# Editing a minibinder against a Streptomyces YbaB/EbfC protein

The starting design was an 80-residue minibinder that lay along a strand of its target, a YbaB/EbfC family nucleoid-associated protein from an unclassified Streptomyces.

Target sequence: MTEVPDLDSVLERMEELRSRLVTAHTGRSAEGATGSAGGGLVRAEVNAAGELQYLRISALLADPADTHTLAATVLAAVRDAQDTVVARYRARFRDLLD

Starting design: MSKRKRYWRIDIDENGNIDIVRVENPEEASGKYIYHPLSEDADAFVFINAKTGKPLVLIIDEDGDVEARAISPEELAALA

Modelled complex:
Amino acid sequence: MTEVPDLDSVLERMEELRSRLVTAHTGRSAEGATGSAGGGLVRAEVNAAGELQYLRISALLADPADTHTLAATVLAAVRDAQDTVVARYRARFRDLLD
Amino acid sequence: MSKRKRYWRIDIDENGNIDIVRVENPEEASGKYIYHPLSEDADAFVFINAKTGKPLVLIIDEDGDVEARAISPEELAALA
Repeated sequence: MTEVPDLDSVLERMEELRSRLVTAHTGRSAEGATGSAGGGLVRAEVNAAGELQYLRISALLADPADTHTLAATVLAAVRDAQDTVVARYRARFRDLLD
Repeated sequence: MSKRKRYWRIDIDENGNIDIVRVENPEEASGKYIYHPLSEDADAFVFINAKTGKPLVLIIDEDGDVEARAISPEELAALA
């Protein structure tokens, strides 16, 4: 008896959502990124421009008694995804200069 | 050229976990939550905590800043 959703099902759902987002893009826009924070309690996905496309928030954080933790964790996850996009851009720019 | 409007679908699973997905078609946008229509500067998502029934709002602006706060039942009713 399973009281928690199967991890494989969650991963398949996330991959399905990512695939739909990629289908809306061609070429260079396929280089979006994911990020996470709170030990996985929040996951975020951004496109190559750093724009939010997807956000998953654990029920553990959806608590009006502690909205500061919710906001901080969501921000951290979004910034983690955005930092990944920026890091890729910086690495490519560095290669061009060399 | 004007900014394209942002539309979102919000799903909640049986455990209360929340998925927010950007969608292209306004007909795909969620009706499961009280969702304040997009402003040019920010998106606001209203949730109801599954265990307590108490509402909260999460606001994400286009600069990437995030705010969350509890809202009163009076504020919730005004959004409907």

Binder residues I18, I20 and R22 paired backbone to backbone with target I57, L55 and Q53, while binder D13 and D19 formed salt bridges with target R56. Binder N49 and L56 met the target loop at A62 to P64, and binder V66 and A68 rested against the helix that follows it. All structures and changes in binding were computed, not measured.

## 1. Positions 11 and 22

The first step changed the binder from D to Q at position 11 and R to W at position 22. D11 had no stable contact, whereas R22 paired with target Q53. The result was a large predicted loss. No reliable pose emerged, so contacts could not explain it.

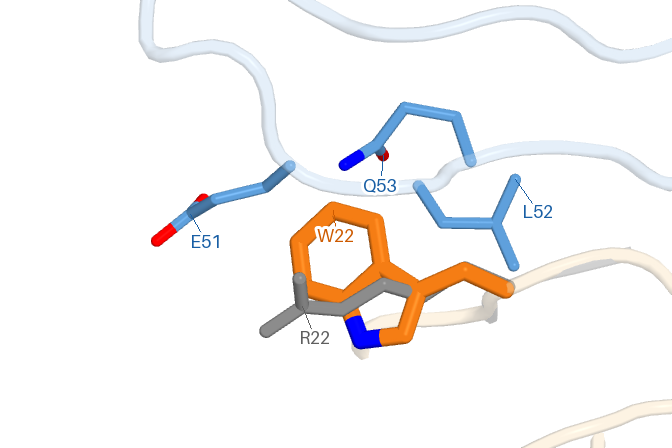
R to W at position 22 beside target E51, L52 and Q53, with the old side chain gray, the new one orange and target residues blue. Dashes in these pictures mark polar contacts in a single prediction; only those that persist from model to model count as bonds in the text.

## 2. Positions 20 and 68

The edits were I to W at position 20, which lay against target L55, and A to S at position 68, which touched target T67, L70 and A71. The design ranked far lower. It could not be placed with confidence, perhaps because tryptophan crowded the paired strands.

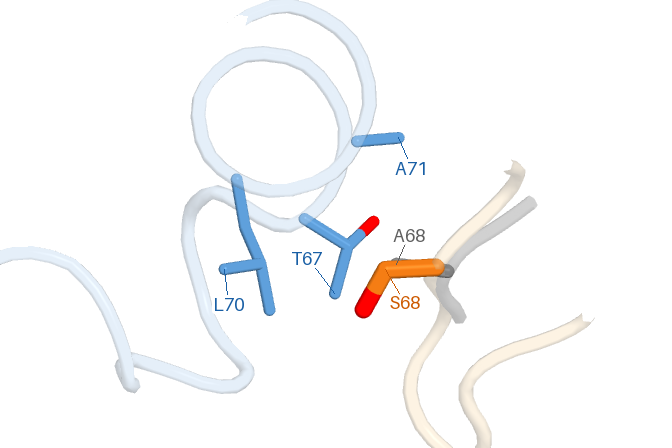
A to S at position 68, with target T67, L70 and A71.

## 3. Positions 18 and 56

This step combined I to M at position 18, the backbone partner of target I57, with L to W at position 56, which covered target A62 to P64. Binding was predicted to be weaker. M18 added packing against target I57, but W56 shifted to target T67 and L70, and binder N49 and A68 lost their hydrogen bonds. The large ring may have displaced these neighbors.

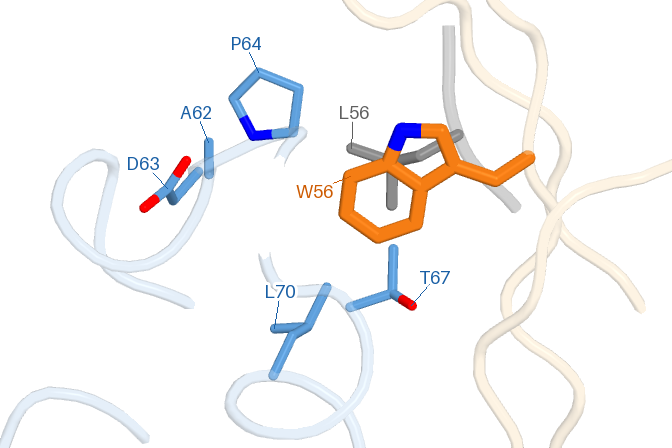
L to W at position 56, with target A62 to P64, T67 and L70.

## 4. Positions 17 and 49

N to D at position 17 came with N to S at position 49. N17 had touched target R56 and hydrogen-bonded to the A59 backbone; N49 had done likewise with target P64 and A62. The design was predicted to bind more tightly, and both edits were carried forward.

Those contacts survived, and D17 added a salt bridge to target R56 and packing against S58, although binder D65 lost its bridge to target R79. Another carboxylate near the arginine plausibly helped, but the smaller serine may also have contributed.

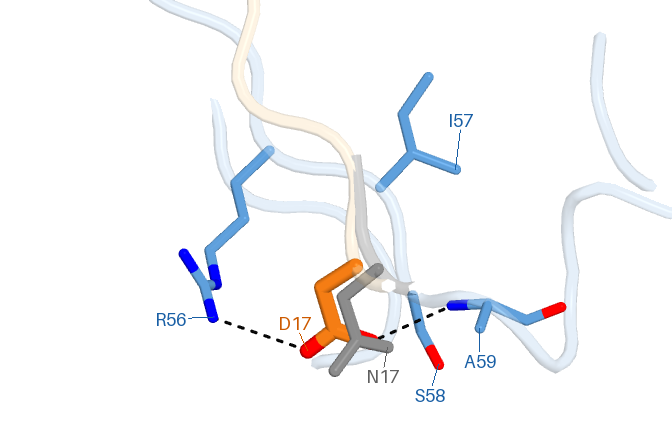
N to D at position 17, with target R56 to A59.

## 5. Positions 63 and 69

The edits were D to N at position 63, which had no lasting contact, and R to Q at position 69, which grazed target T67. The design ranked about level with the best design so far and was not kept. Binder N63 gained a backbone hydrogen bond to target R79, and binder A70 met target P64, with no evident benefit.

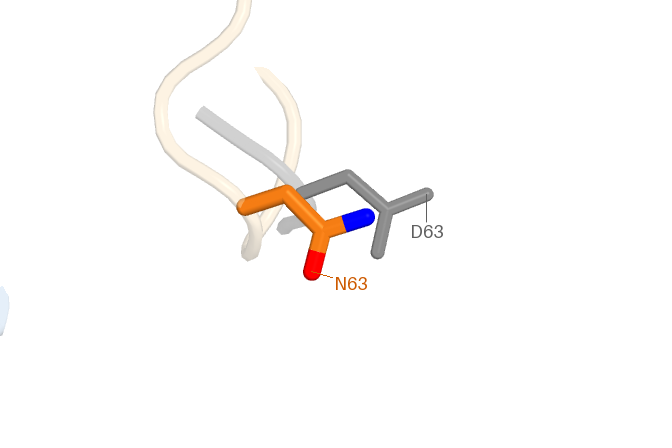
D to N at position 63, with the old binder overlaid on the new pose and no target residue near enough to draw.

## 6. Positions 8 and 20

W to F at position 8 and I to L at position 20 altered residues that rested on target L52 and L55, respectively. This was a poorer predicted binder. Both contacts persisted, and binder R22 gained a salt bridge to target E51, leaving the loss unexplained. Leucine may suit the strand less well than beta-branched isoleucine.

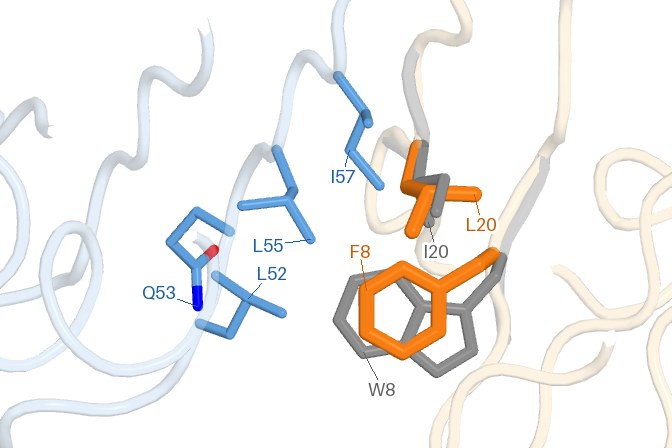
I to L at position 20 and W to F at position 8, with target L52, Q53, L55 and I57.

## 7. Positions 21 and 68

V to T at position 21, against target Y54, accompanied A to S at position 68, against the target helix. Predicted binding was essentially unchanged, and neither edit was kept. T21 only brushed target Q53 and Y54, while S68 held target T67 and L70 but lost A71. Serine thus seemed tolerable, pointing to W20 as the likelier problem in step 2.

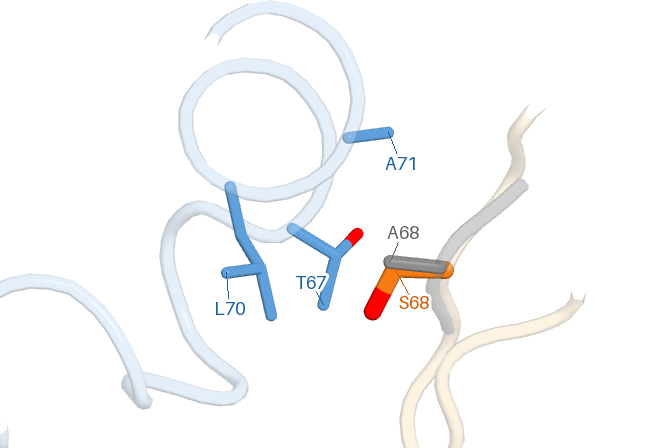
A to S at position 68, with target T67, L70 and A71.

## 8. Positions 9 and 49

This step made R to G at position 9, which had no stable contact, and S to N at position 49, which engaged target A62 and P64. The design ranked lower. N49 kept the hydrogen bond but packed against target A62 instead of P64. Serine may fit better, or flexible glycine may have destabilized the binder's first strand.

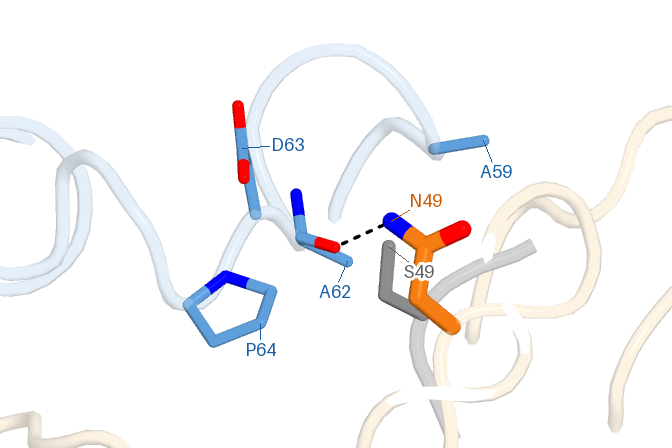
S to N at position 49 near target A59 and A62 to P64, with the old binder overlaid on the new pose.

## 9. Positions 15 and 63

Two loop edits followed: N to Y at position 15, which grazed target A59, and D to W at position 63, which lacked a steady partner. The ranking hardly moved, and the edits were dropped. Y15 remained marginal, and W63 made only a backbone hydrogen bond to target R79. Apparently neither ring found a surface to cover.

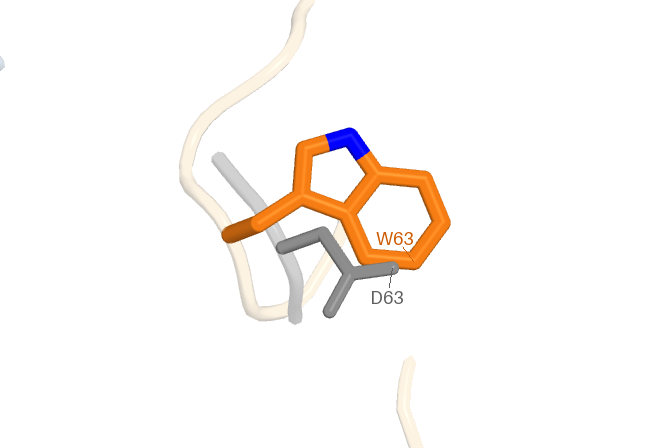
D to W at position 63, with no target residue near enough to draw.

## 10. Positions 66 and 69

The edits were V to L at position 66, which sat against target A71, V74 and L75, and R to L at position 69, which brushed target T67. They brought a predicted loss. L66 no longer touched target A71, while L69 stayed peripheral. Compact valine may fit this helix face better.

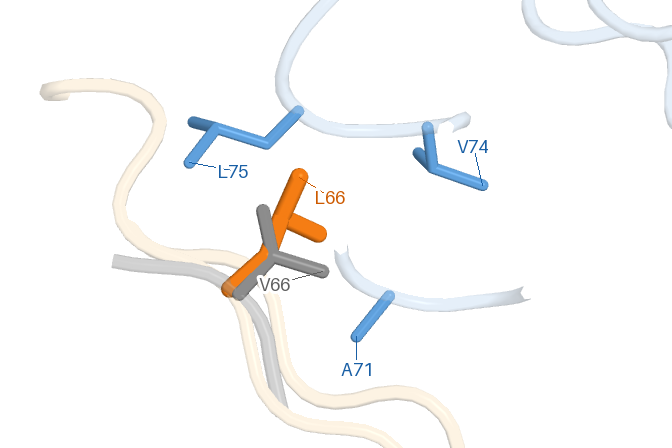
V to L at position 66, with target A71, V74 and L75.

## 11. Positions 8 and 52

W to T at position 8 and T to V at position 52 replaced residues touching target L52 and P64, respectively. The design was predicted to bind far more weakly. No dependable pose was found. Loss of the large aromatic side chain is a possible cause, though the edits were not separated.

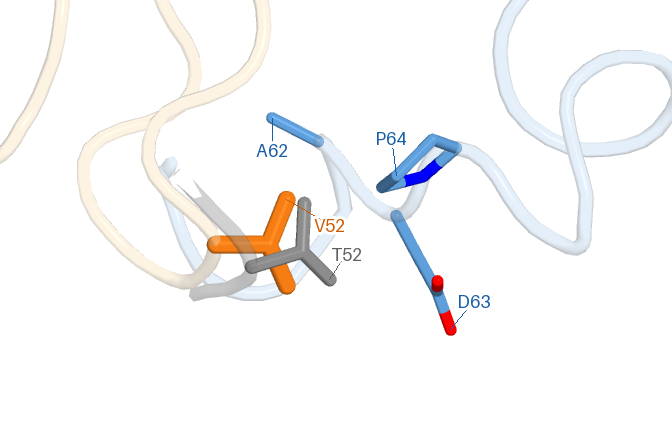
T to V at position 52, with target A62, D63 and P64.

## 12. Positions 1 and 67

M to S at position 1, which had no stable contact, came with E to S at position 67, which grazed target A71. The design ranked higher and became the best design so far, carrying both edits forward. Neither serine added a contact, and binder A68 lost its packing against target A71, so the contacts did not explain the predicted gain.

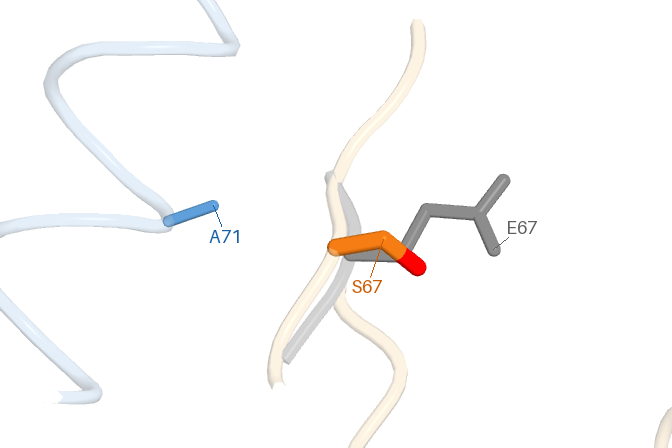
E to S at position 67, with target A71.

## 13. Positions 8 and 70

This step paired W to F at position 8, against target L52, with A to P at position 70, which lightly touched target P64 and T67. Predicted binding stayed about the same, and neither edit was retained. F8 only grazed target L52, P70 remained marginal, and binder R22 again bridged to target E51. Phenylalanine appeared tolerable, making L20 the likelier cause in step 6.

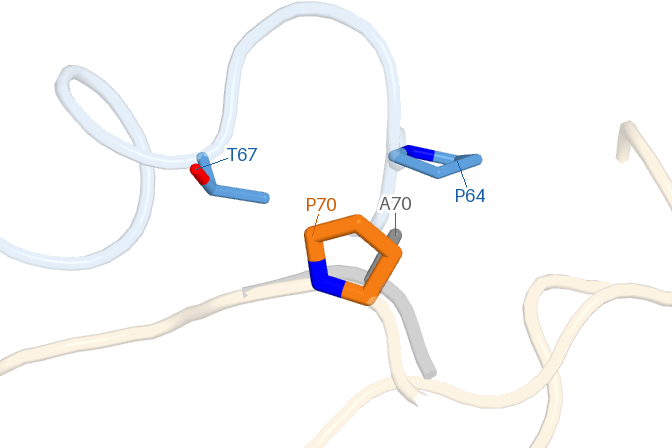
A to P at position 70, with target P64 and T67.

## 14. Positions 22 and 58

The edits were R to H at position 22, paired with target Q53, and L to I at position 58, which touched target V74. The result was a poorer predicted binder. H22 preserved the pairing, but I58 moved to target L70, and binder K51 lost a salt bridge to target D63. Either shift could have contributed.

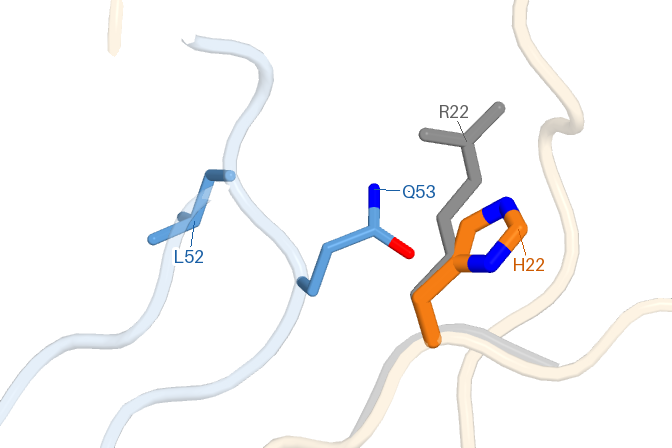
R to H at position 22, with target L52 and Q53.

## 15. Positions 20 and 68

I to A at position 20, against target L55, was combined with A to V at position 68, against target T67 and L70. A large predicted loss followed. A20 kept its backbone hydrogen bond but lost the packing against target L55, while V68 additionally reached target A71. The missing hydrophobic contact seemed the likelier cause, although valine could not be excluded.

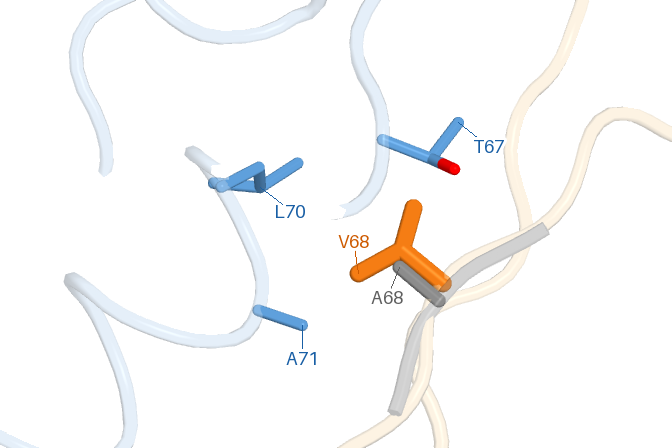
A to V at position 68, with target T67, L70 and A71.

## 16. Positions 8 and 18

This step made W to Q at position 8, which covered target L52, and I to Y at position 18, which paired with target I57. The design ranked far lower. Y18 kept the pairing and reached target A59 and A62, but Q8 made no lasting contact. Together with step 11, this suggested that a smaller, polar side chain cannot replace the ring at position 8.

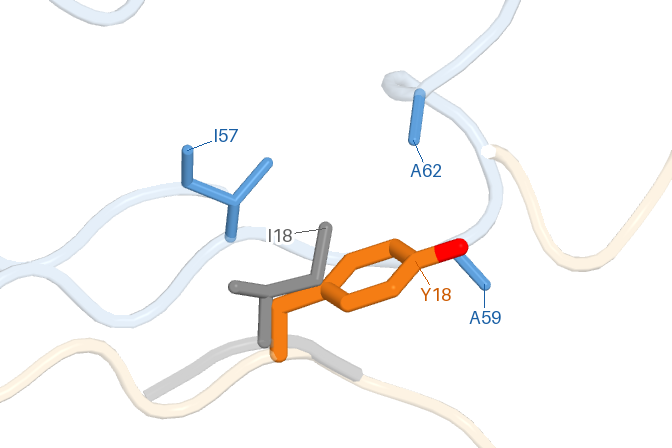
I to Y at position 18 near target I57, A59 and A62, with the old binder overlaid on the new pose.

## 17. Positions 13 and 49

D to G at position 13, a salt-bridge partner of target R56, accompanied S to L at position 49, which engaged target A62 and P64. The design was predicted to bind more weakly. Neither new residue held a target contact, and binder K51 lost its bridge to target D63. These losses probably outweighed new packing by binder K54 and L56.

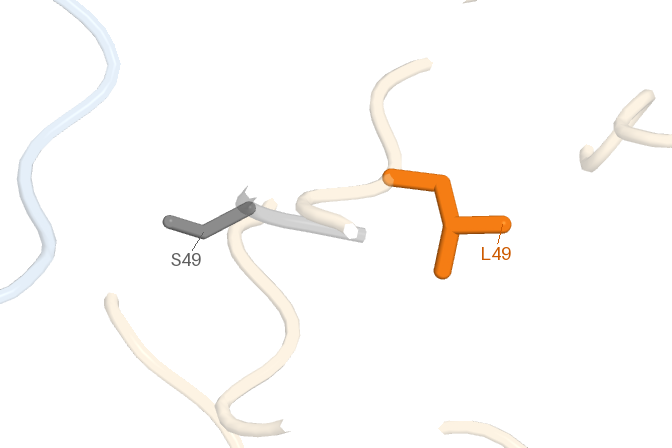
S to L at position 49, with the old binder overlaid on the new pose and no target residue near enough to draw.

## 18. Positions 18 and 69

The edits were I to E at position 18, paired with target I57, and R to N at position 69, which brushed target T67. The design ranked lower. Both positions kept their contacts, but binder K51 again lost target D63. A charged side chain may be poorly suited to the nonpolar surroundings of target I57.

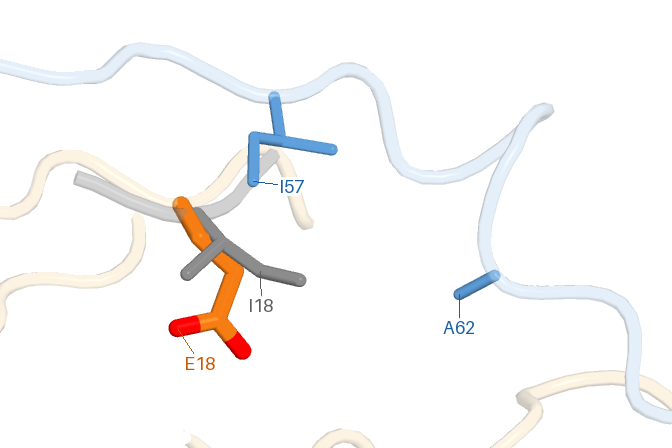
I to E at position 18, with target I57 and A62.

## 19. Positions 52 and 58

T to I at position 52 and L to Y at position 58 changed residues touching target P64 and V74, respectively. This was a far poorer predicted binder. I52 still met target P64, but Y58 moved to target L70, and binder V66 lost target L75. The bulky tyrosine may have disturbed packing along the helix.

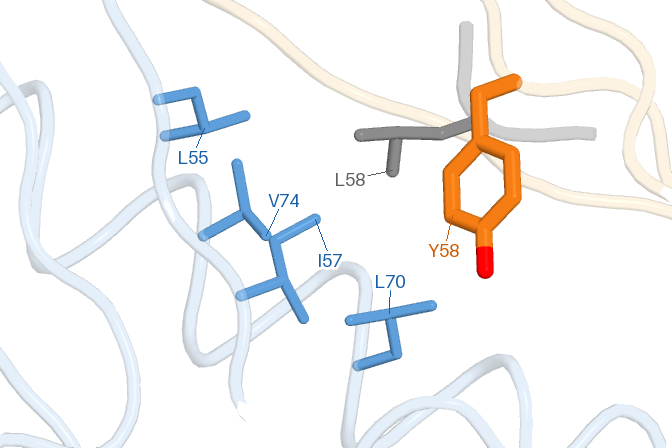
L to Y at position 58, with target L55, I57, L70 and V74.

## The final design and what the target favors

The best design overall came from step 12 and ranked far higher than the start, with a confidently predicted interface. It carried M to S at position 1, N to D at position 17, N to S at position 49 and E to S at position 67.

Final design: SSKRKRYWRIDIDENGDIDIVRVENPEEASGKYIYHPLSEDADAFVFISAKTGKPLVLIIDEDGDVSARAISPEELAALA

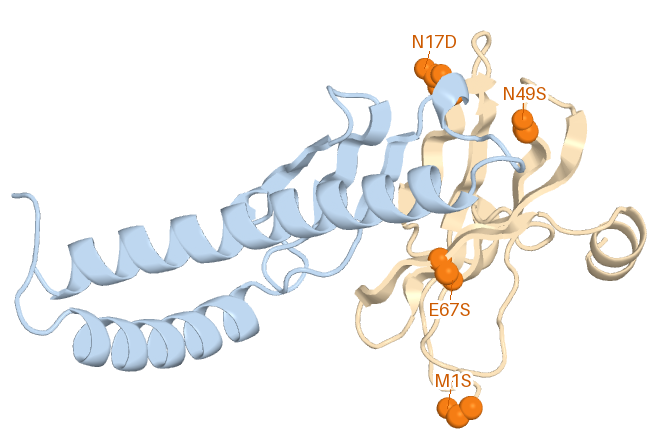
The whole final complex, with the target pale blue, the binder pale orange and side chains that differ from the start as orange spheres.

Because edits came in pairs, preferences at single positions remain inferences. The predictions favored a binder strand paired with target Q53 to I57, with isoleucine at binder positions 18 and 20 and arginine at 22. Backbone pairing alone was not enough, since several lower-ranked designs retained it. They also favored an aromatic residue at position 8 against target L52, and aspartates at 13, 17 and 19 around target R56.

At the target loop, the favored binder offered a small hydrogen-bonding serine at 49, lysine at 51 for target D63, and threonine at 52. At the helix, it offered leucine at 58, valine at 66 and a small residue, alanine or serine, at 68. Serines at 1 and 67 were favored together for unclear reasons, while positions 15 and 63 tolerated change.

The predictions argued against small polar residues at binder position 8, a negative charge at 18, resizing or reshaping the side chain at 20, and large rings at 56 or 58.